Mutating a minibinder against an archaeal DUF86 protein

The target is a DUF86 domain-containing protein from a Thermoprotei archaeon, possibly one domain of it: MSVDKEYVKKITVEIKDTVHEILVITSRPFDDLSRSDLMAIRYYLIVLAEALSSLALHIARRALGKKPLTPIEAFRILRDHHLITSEECDDIIKLVRLRNLLVHRYWTIDDKRIYDNIKKNFRELLGVVDKIARYVQVL

The starting design is a 91-residue minibinder: NDELREAFEEFQRAQQRFADAVRRNPGAKEISPEVLEAVKEFFKAAYKFAKEYRDDDDDDDYEEDRLILQFSFNFDFFRFQLAEYLKKLLQ

A model of the two together, with the target as the first chain:
């Protein structure tokens, strides 16, 4: 099996665009965000988690010869192969678990907590995506 | 691969039945028989999908990638739902 470099290029653009959209919305104070803004953040977080998971599954399977059954397993495989750091892996896994809560609306969503976490370190995802894209280019 | 797609669809239905069983059995002080049966059916369906996925040598496309992505998220959410259900039994 081989990595689909065109797919990786397309998915990394989608991830970067999605991170950008989230950062634009959260550039304003939380109290200034409308209900529509909060729903947009939730939607973009779902898209982001799914795109990152799709990328990790693709890399684990086609570049590393593994067959993970979960996105969390896929990210741990990437960590174990030094494509992402342990801290990056832990942060992405939290995002994947947040996506499940958002999609299923299992309980009350704490939009303020989500906002605060985005303000803290969300830009680091751009660096993760760039590292993976560069790795794929030299395959 | 019709077998992988069919296995995924069975897995989706098992997940739905589990969610419904939990919803129908709120406030249980012990594991509801309905919930227990739904758990057993879910693991059977998940195992069947995992077996079909591992046995599939024809890796030409994005449909397999999409199915494993959906399976992965749904399985992780099932574990969360089950943990929450069991946590309530221990209160």
């Amino acid at each position: 099996m081989s990595v689909d470099k065109e797919y990786v290029k397309k998915i990394t653009v989608e991830i970067k665009d999605t991170v950008h959209e989230i950062l634009v919305i959260t550039s304003r104070p939380f109290d200034d965000l409308s209900r529509s803004d909060l729903m947009a953040i939730r939607y973009y977080l779902i898209v982001l988690a799914e795109a990152l998971s799709s990328l990790a599954l693709h890399i684990a399977r086609r570049a590393l010869g593994k067959k993970p059954l979960t996105p969390i397993e896929a990210f741990r495989i990437l960590r174990d192969h030094h494509l992402i750091t342990s801290e990056e892996c832990d942060d992405i896994i939290k995002l994947v678990r947040l996506r499940n809560l958002l999609v299923h609306r299992y309980w009350t969503i704490d939009d303020k907590r989500i906002y605060d976490n985005i303000k803290k370190n969300f830009r680091e995802l751009l660096g993760v995506v760039d590292k993976i894209a560069r790795y794929v280019q030299v395959l | 691969n019709d077998e992988l797609r069919e296995a995924f669809e069975e897995f989706q239905r098992a997940q739905q039945r589990f969610a419904d069983a939990v919803r129908r059995n709120p406030g249980a002080k012990e594991i509801s028989p309905e919930v227990l049966e739904a758990v057993k059916e879910f693991f059977k369906a998940a195992y069947k999908f995992a077996k079909e996925y591992r046995d599939d040598d024809d890796d030409d496309d994005y449909e397999e990638d999409r199915l494993i992505l959906q399976f992965s998220f749904n399985f992780d959410f099932f574990r969360f739902q089950l943990a929450e259900y069991l946590k309530k039994l221990l209160q």

The binder lies across the target mainly by its third helix. At one end, its E64 and D65 and the acidic loop before them face the target's R61 and R62. In the middle, its A50 and Y53 (second helix) join I68 and F71 around the target's loop residue L69. Farther along, its F73, F77 and F80 cover a stretch from the target's E50 to W107.

Every structure and binding change described here is a computer prediction, not an experimental observation. Each mutant is compared with the parent sequence, the best design up to that point.

What happens when the binder takes A50→R, Y53→W and D65→F together? The mutant is expected to be a weaker binder. In the parent, A50 and Y53 rest against the target's L69, and D65 forms salt bridges with its R61 and R62. The mutant cannot be placed reliably, so its contacts are unknown. Crowding and lost charge pairing are plausible causes, but no one mutation can be blamed.

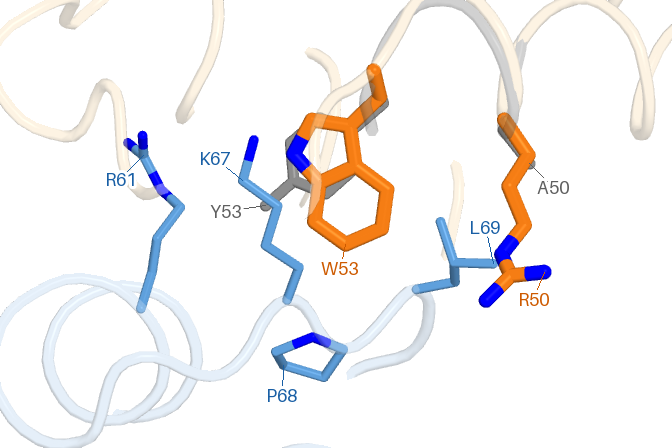
Y53→W and A50→R, overlaid on the parent's pose near target R61, K67, P68 and L69, with old side chains gray, new ones orange and target residues blue. Dashes in these pictures mark polar contacts in a single prediction; some don't hold up in repeat predictions, and the text doesn't count them.

What does I68→V do in the third helix? It is predicted to strengthen binding, and the mutant becomes the parent sequence. Isoleucine leans on the target's L69, whereas valine, one carbon smaller, only grazes its L57, P68 and L69. The smaller hydrophobic group may fit more easily, though these contacts do not explain the gain.

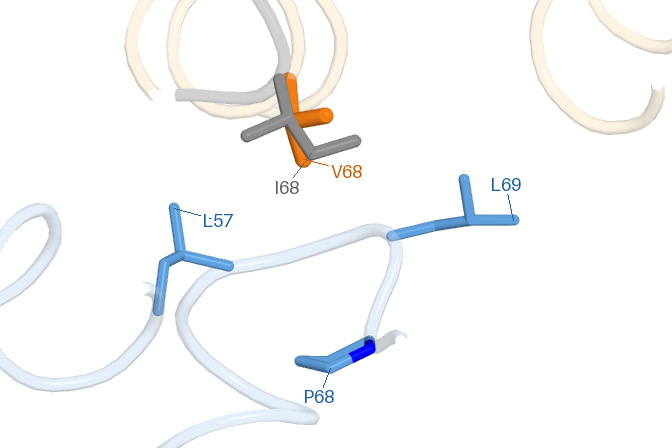
I68→V beside target L57, P68 and L69.

How does E64→I, in the same helix, compare? Predicted binding is about the same, so the parent stays. A salt bridge to the target's R61 gives way to nonpolar contact with that arginine, and the binder's E84 picks up the target's W107. Arginine offers both a charge and a hydrocarbon stem, and either seems a usable partner here.

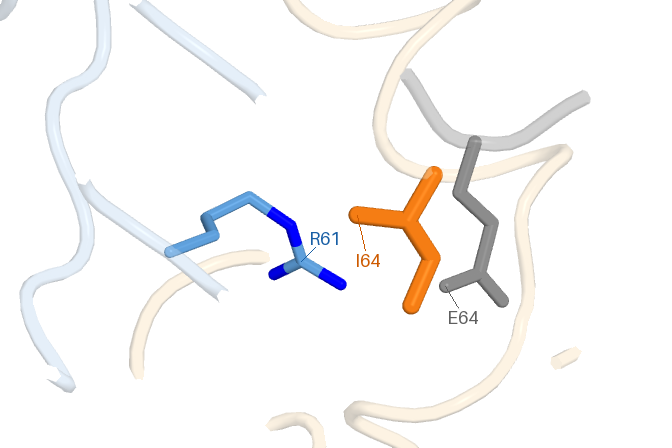
E64→I beside target R61.

What about R54→L in the second helix? Little change in binding is expected, and the mutation is not kept. Arginine skims the target's K67, L69 and E73, while leucine settles against K67, apparently to no net advantage.

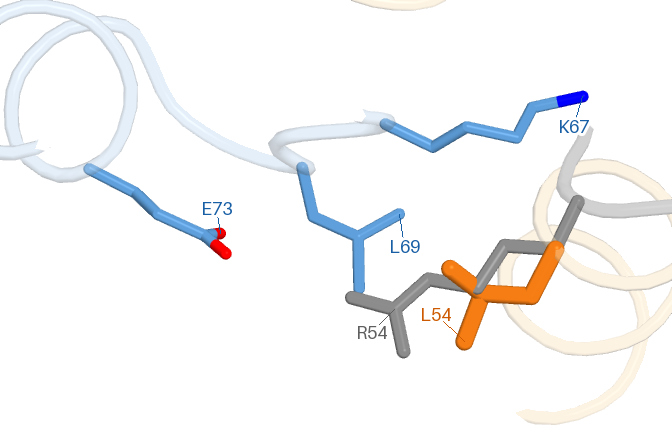
R54→L near target K67, L69 and E73.

How does the third helix respond to L69→N, F77→V and F80→Y? The mutant is expected to bind much as the parent does and is set aside. Leucine's firm contact with the target's S53, S54 and L57 becomes a light one. Valine keeps the target's H104 but loses Y106, and position 80 shifts from Y106 to W107. Two salt bridges to its R62 also go, perhaps offset by new packing from the binder's Y53, D65 and V68.

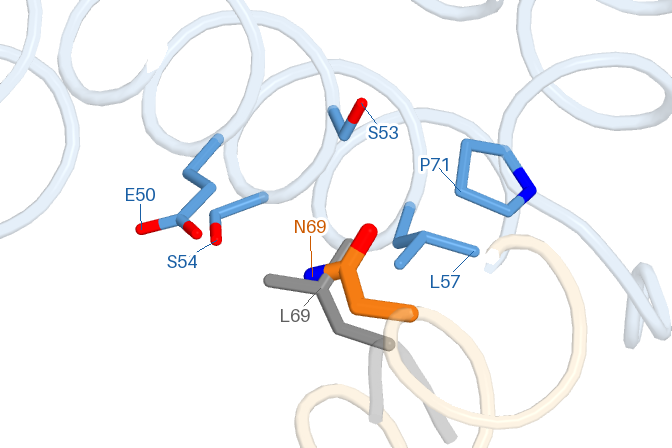
L69→N among target E50, S53, S54, L57 and P71.

What follows from Y53→F, D58→E and V68→Y? Predicted binding holds roughly level, leaving the parent in place. Position 53 keeps the target's R61 but loses K67 and L69, and position 58 drifts out of its slight contact with R61. The new Y68 lies against the target's L57 and R61 and hydrogen-bonds to the P68 backbone, while the binder's E64 loses its salt bridge. Gains and losses may cancel.

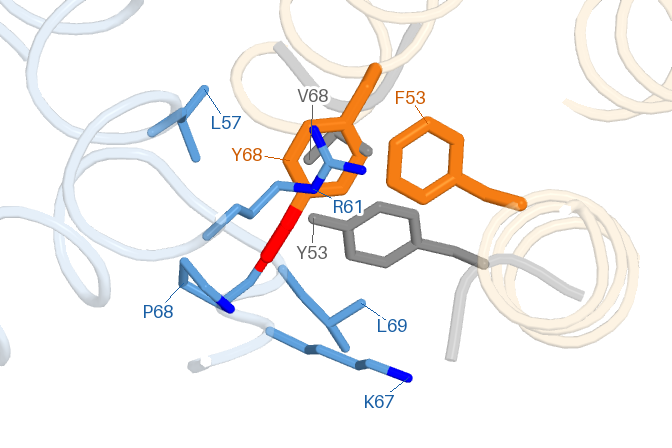
V68→Y and Y53→F near target L57, R61, K67, P68 and L69.

What is the effect of F73→Y, midway along the third helix? No appreciable change in binding is predicted, and the parent stands. Phenylalanine touches the target's E50, S53, P71 and R99. Tyrosine retains only E50 and R99, polar residues that can plausibly accommodate its hydroxyl.

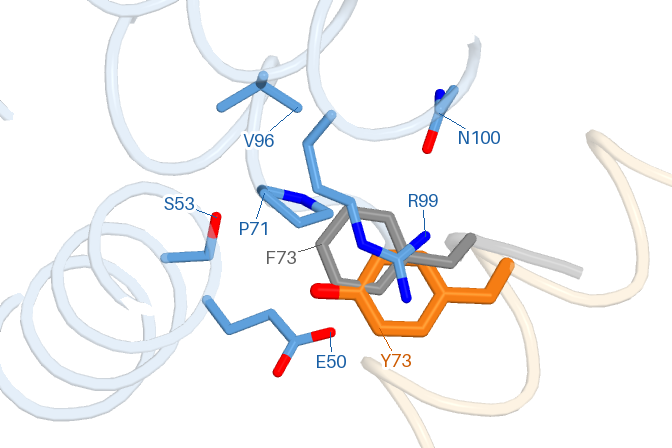
F73→Y among target E50, S53, P71, V96, R99 and N100.

And D59→Q, in the acidic loop? The mutant is expected to be neither stronger nor weaker, and is dropped. Aspartate forms salt bridges with the target's R61 and K67 and a backbone hydrogen bond with R62. Glutamine instead meets the target's M1 and makes a backbone hydrogen bond with R61. This charge appears dispensable, perhaps because acidic neighbors remain.

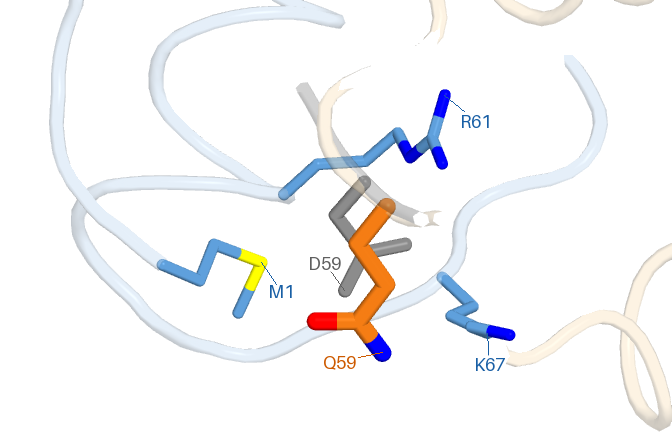
D59→Q near target M1, R61 and K67.

What does R54→K bring? Computed binding is essentially unchanged, as is the parent. Lysine preserves the positive charge but, of arginine's three faint contacts, keeps only the target's K67. The position seems peripheral.

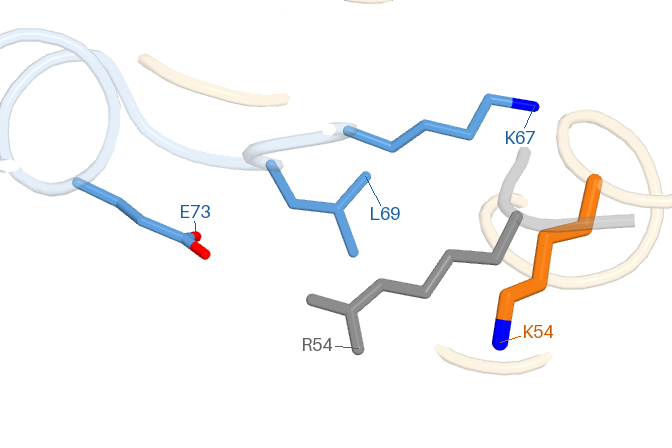
R54→K near target K67, L69 and E73.

What happens with Y62→L, D65→E and F73→Y, all in the third helix? This mutant is expected to be a much stronger binder and becomes the parent sequence. Position 62 trades a hydrogen bond to the target's D4 for packing against its Y7. E65, one carbon longer than aspartate, keeps both salt bridges, lies along the target's L57, H58 and R61, and hydrogen-bonds to H58. Y73 again holds E50 and R99, while the binder's D76 and F80 gain contact with the target's H104. Since F73→Y alone makes little difference, the gain probably involves the other two mutations, but neither is isolated.

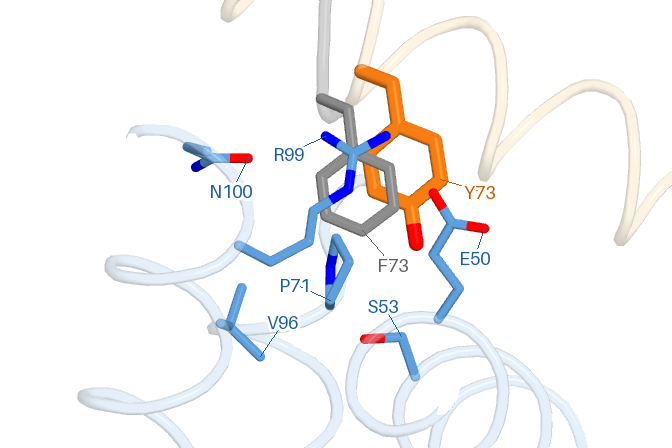
F73→Y with target E50, S53, P71, V96, R99 and N100.

How does the new parent take D60→R and D61→F in the loop, plus E84→T? The combination is predicted to weaken binding and is discarded. D60 has a salt bridge and a backbone hydrogen bond with the target's R62, which arginine scarcely reaches. F61 gains a backbone hydrogen bond to R62, and position 84 makes no lasting contact either way. The binder's Y53 also loses two hydrogen bonds. Replacing two acids beside the target's arginines, one with a like charge, is a plausible cause.

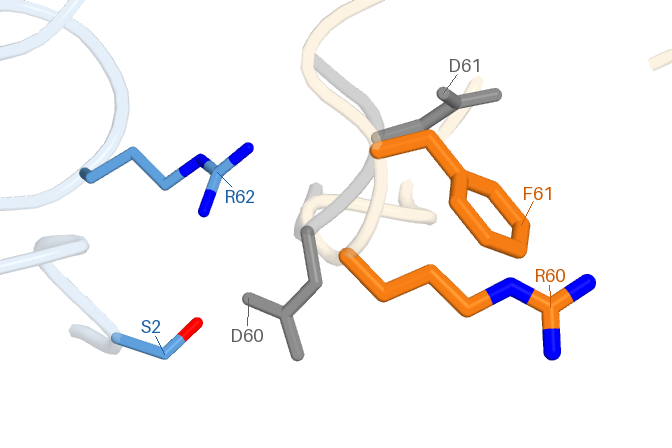
D61→F and D60→R near target S2 and R62.

What does R54→L do in this background? It leaves predicted binding about where it was and is not adopted. Arginine brushes the target's K67, and leucine brushes K67 and L69, while the binder's F71 loses touch with that L69. Position 54 again seems to contribute little.

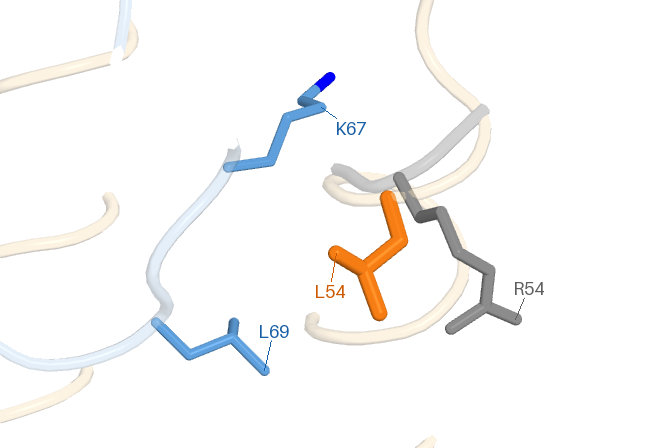
R54→L near target K67 and L69.

What about D61→S in the loop? The mutant is expected to bind similarly, so the parent remains. Both side chains sit at the fringe of the target's R61 and R62, which suggests that this acid alone matters little.

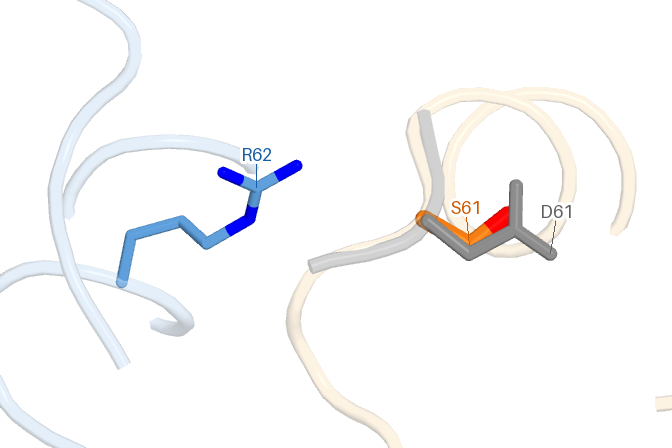
D61→S beside target R62.

How does the loop mutation D58→L fare? It makes no real difference to predicted binding and is not carried forward. Aspartate hardly reaches the target's R61, whereas leucine nestles against its M1, R61, G65 and K67. More contact need not mean tighter predicted binding.

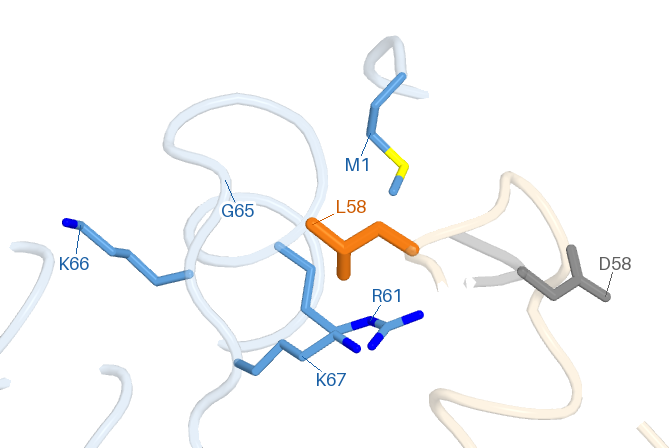
D58→L near target M1, R61, G65, K66 and K67, with the old binder overlaid on the new pose.

What does V68→N do? It is predicted to weaken binding sharply, and valine stays. Valine now fits against the target's L57 and L69. Asparagine keeps L69 and hydrogen-bonds to the backbone of P68 and L69, but loses L57. The binder's E65 also leaves L57, and its Y53 loosens from the target's loop. The likely lesson is that this spot needs nonpolar surface, which isoleucine, valine and tyrosine's ring all supply.

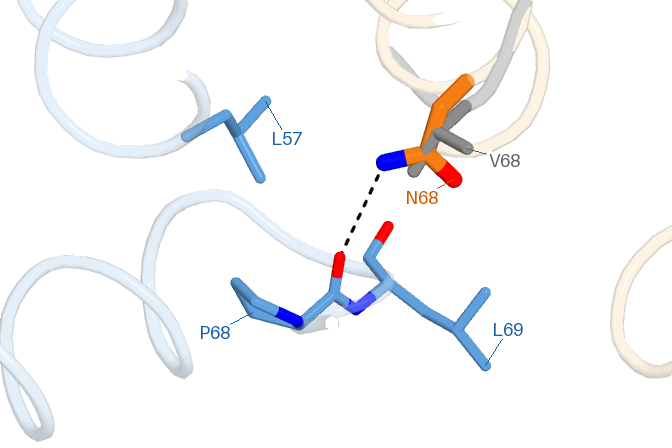
V68→N beside target L57, P68 and L69.

What results from V39→I, E65→D and K87→R? The mutant is expected to be a far weaker binder and is rejected. Positions 39 and 87 stay clear of the target before and after. D65 keeps the salt bridges and the hydrogen bond to the target's H58, but loses glutamate's packing along L57, H58 and R61. That makes the shorter acid the leading suspect, though the other mutations could act through the binder's fold.

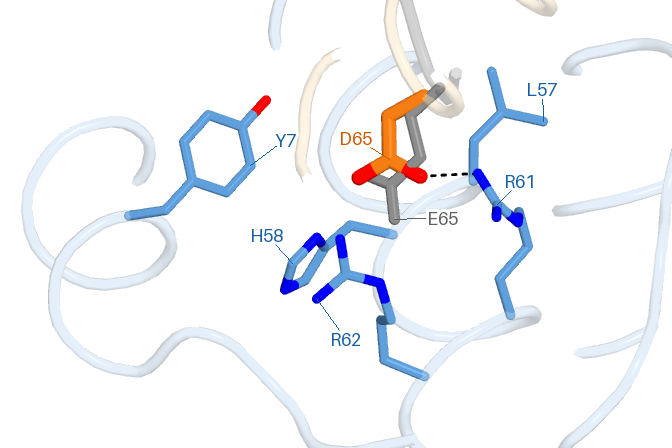
E65→D among target Y7, L57, H58, R61 and R62.

The best design carries Y62→L, D65→E, I68→V and F73→Y. It is confidently placed and is expected to be a much stronger binder than the starting design: NDELREAFEEFQRAQQRFADAVRRNPGAKEISPEVLEAVKEFFKAAYKFAKEYRDDDDDDDLEEERLVLQFSYNFDFFRFQLAEYLKKLLQ

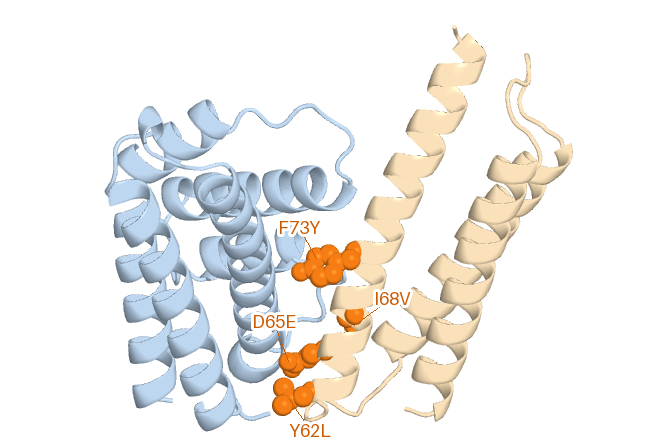
The final complex, with the target pale blue, the binder pale orange and side chains that differ from the start as orange spheres.

The predictions favor a binder that combines hydrophobic fit around the target's L57 and L69 with acids facing its R61 and R62. The clearest preference is at binder position 68, where valine does best and asparagine should be avoided. Position 65 appears to want glutamate, long enough to pack as well as pair charges. On evidence from combined mutations, the predictions also favor leucine at 62 against the target's Y7 and aspartate at 60, and disfavor enlarging A50, Y53 and position 65 together or making the loop less acidic with arginine and phenylalanine.

Either phenylalanine or tyrosine serves at binder position 73, and D76, F77 and F80 complete the interface around the target's H104. Binder positions 54, 58, 59, 61 and 64 tolerate the single mutations tried, with no predicted gain.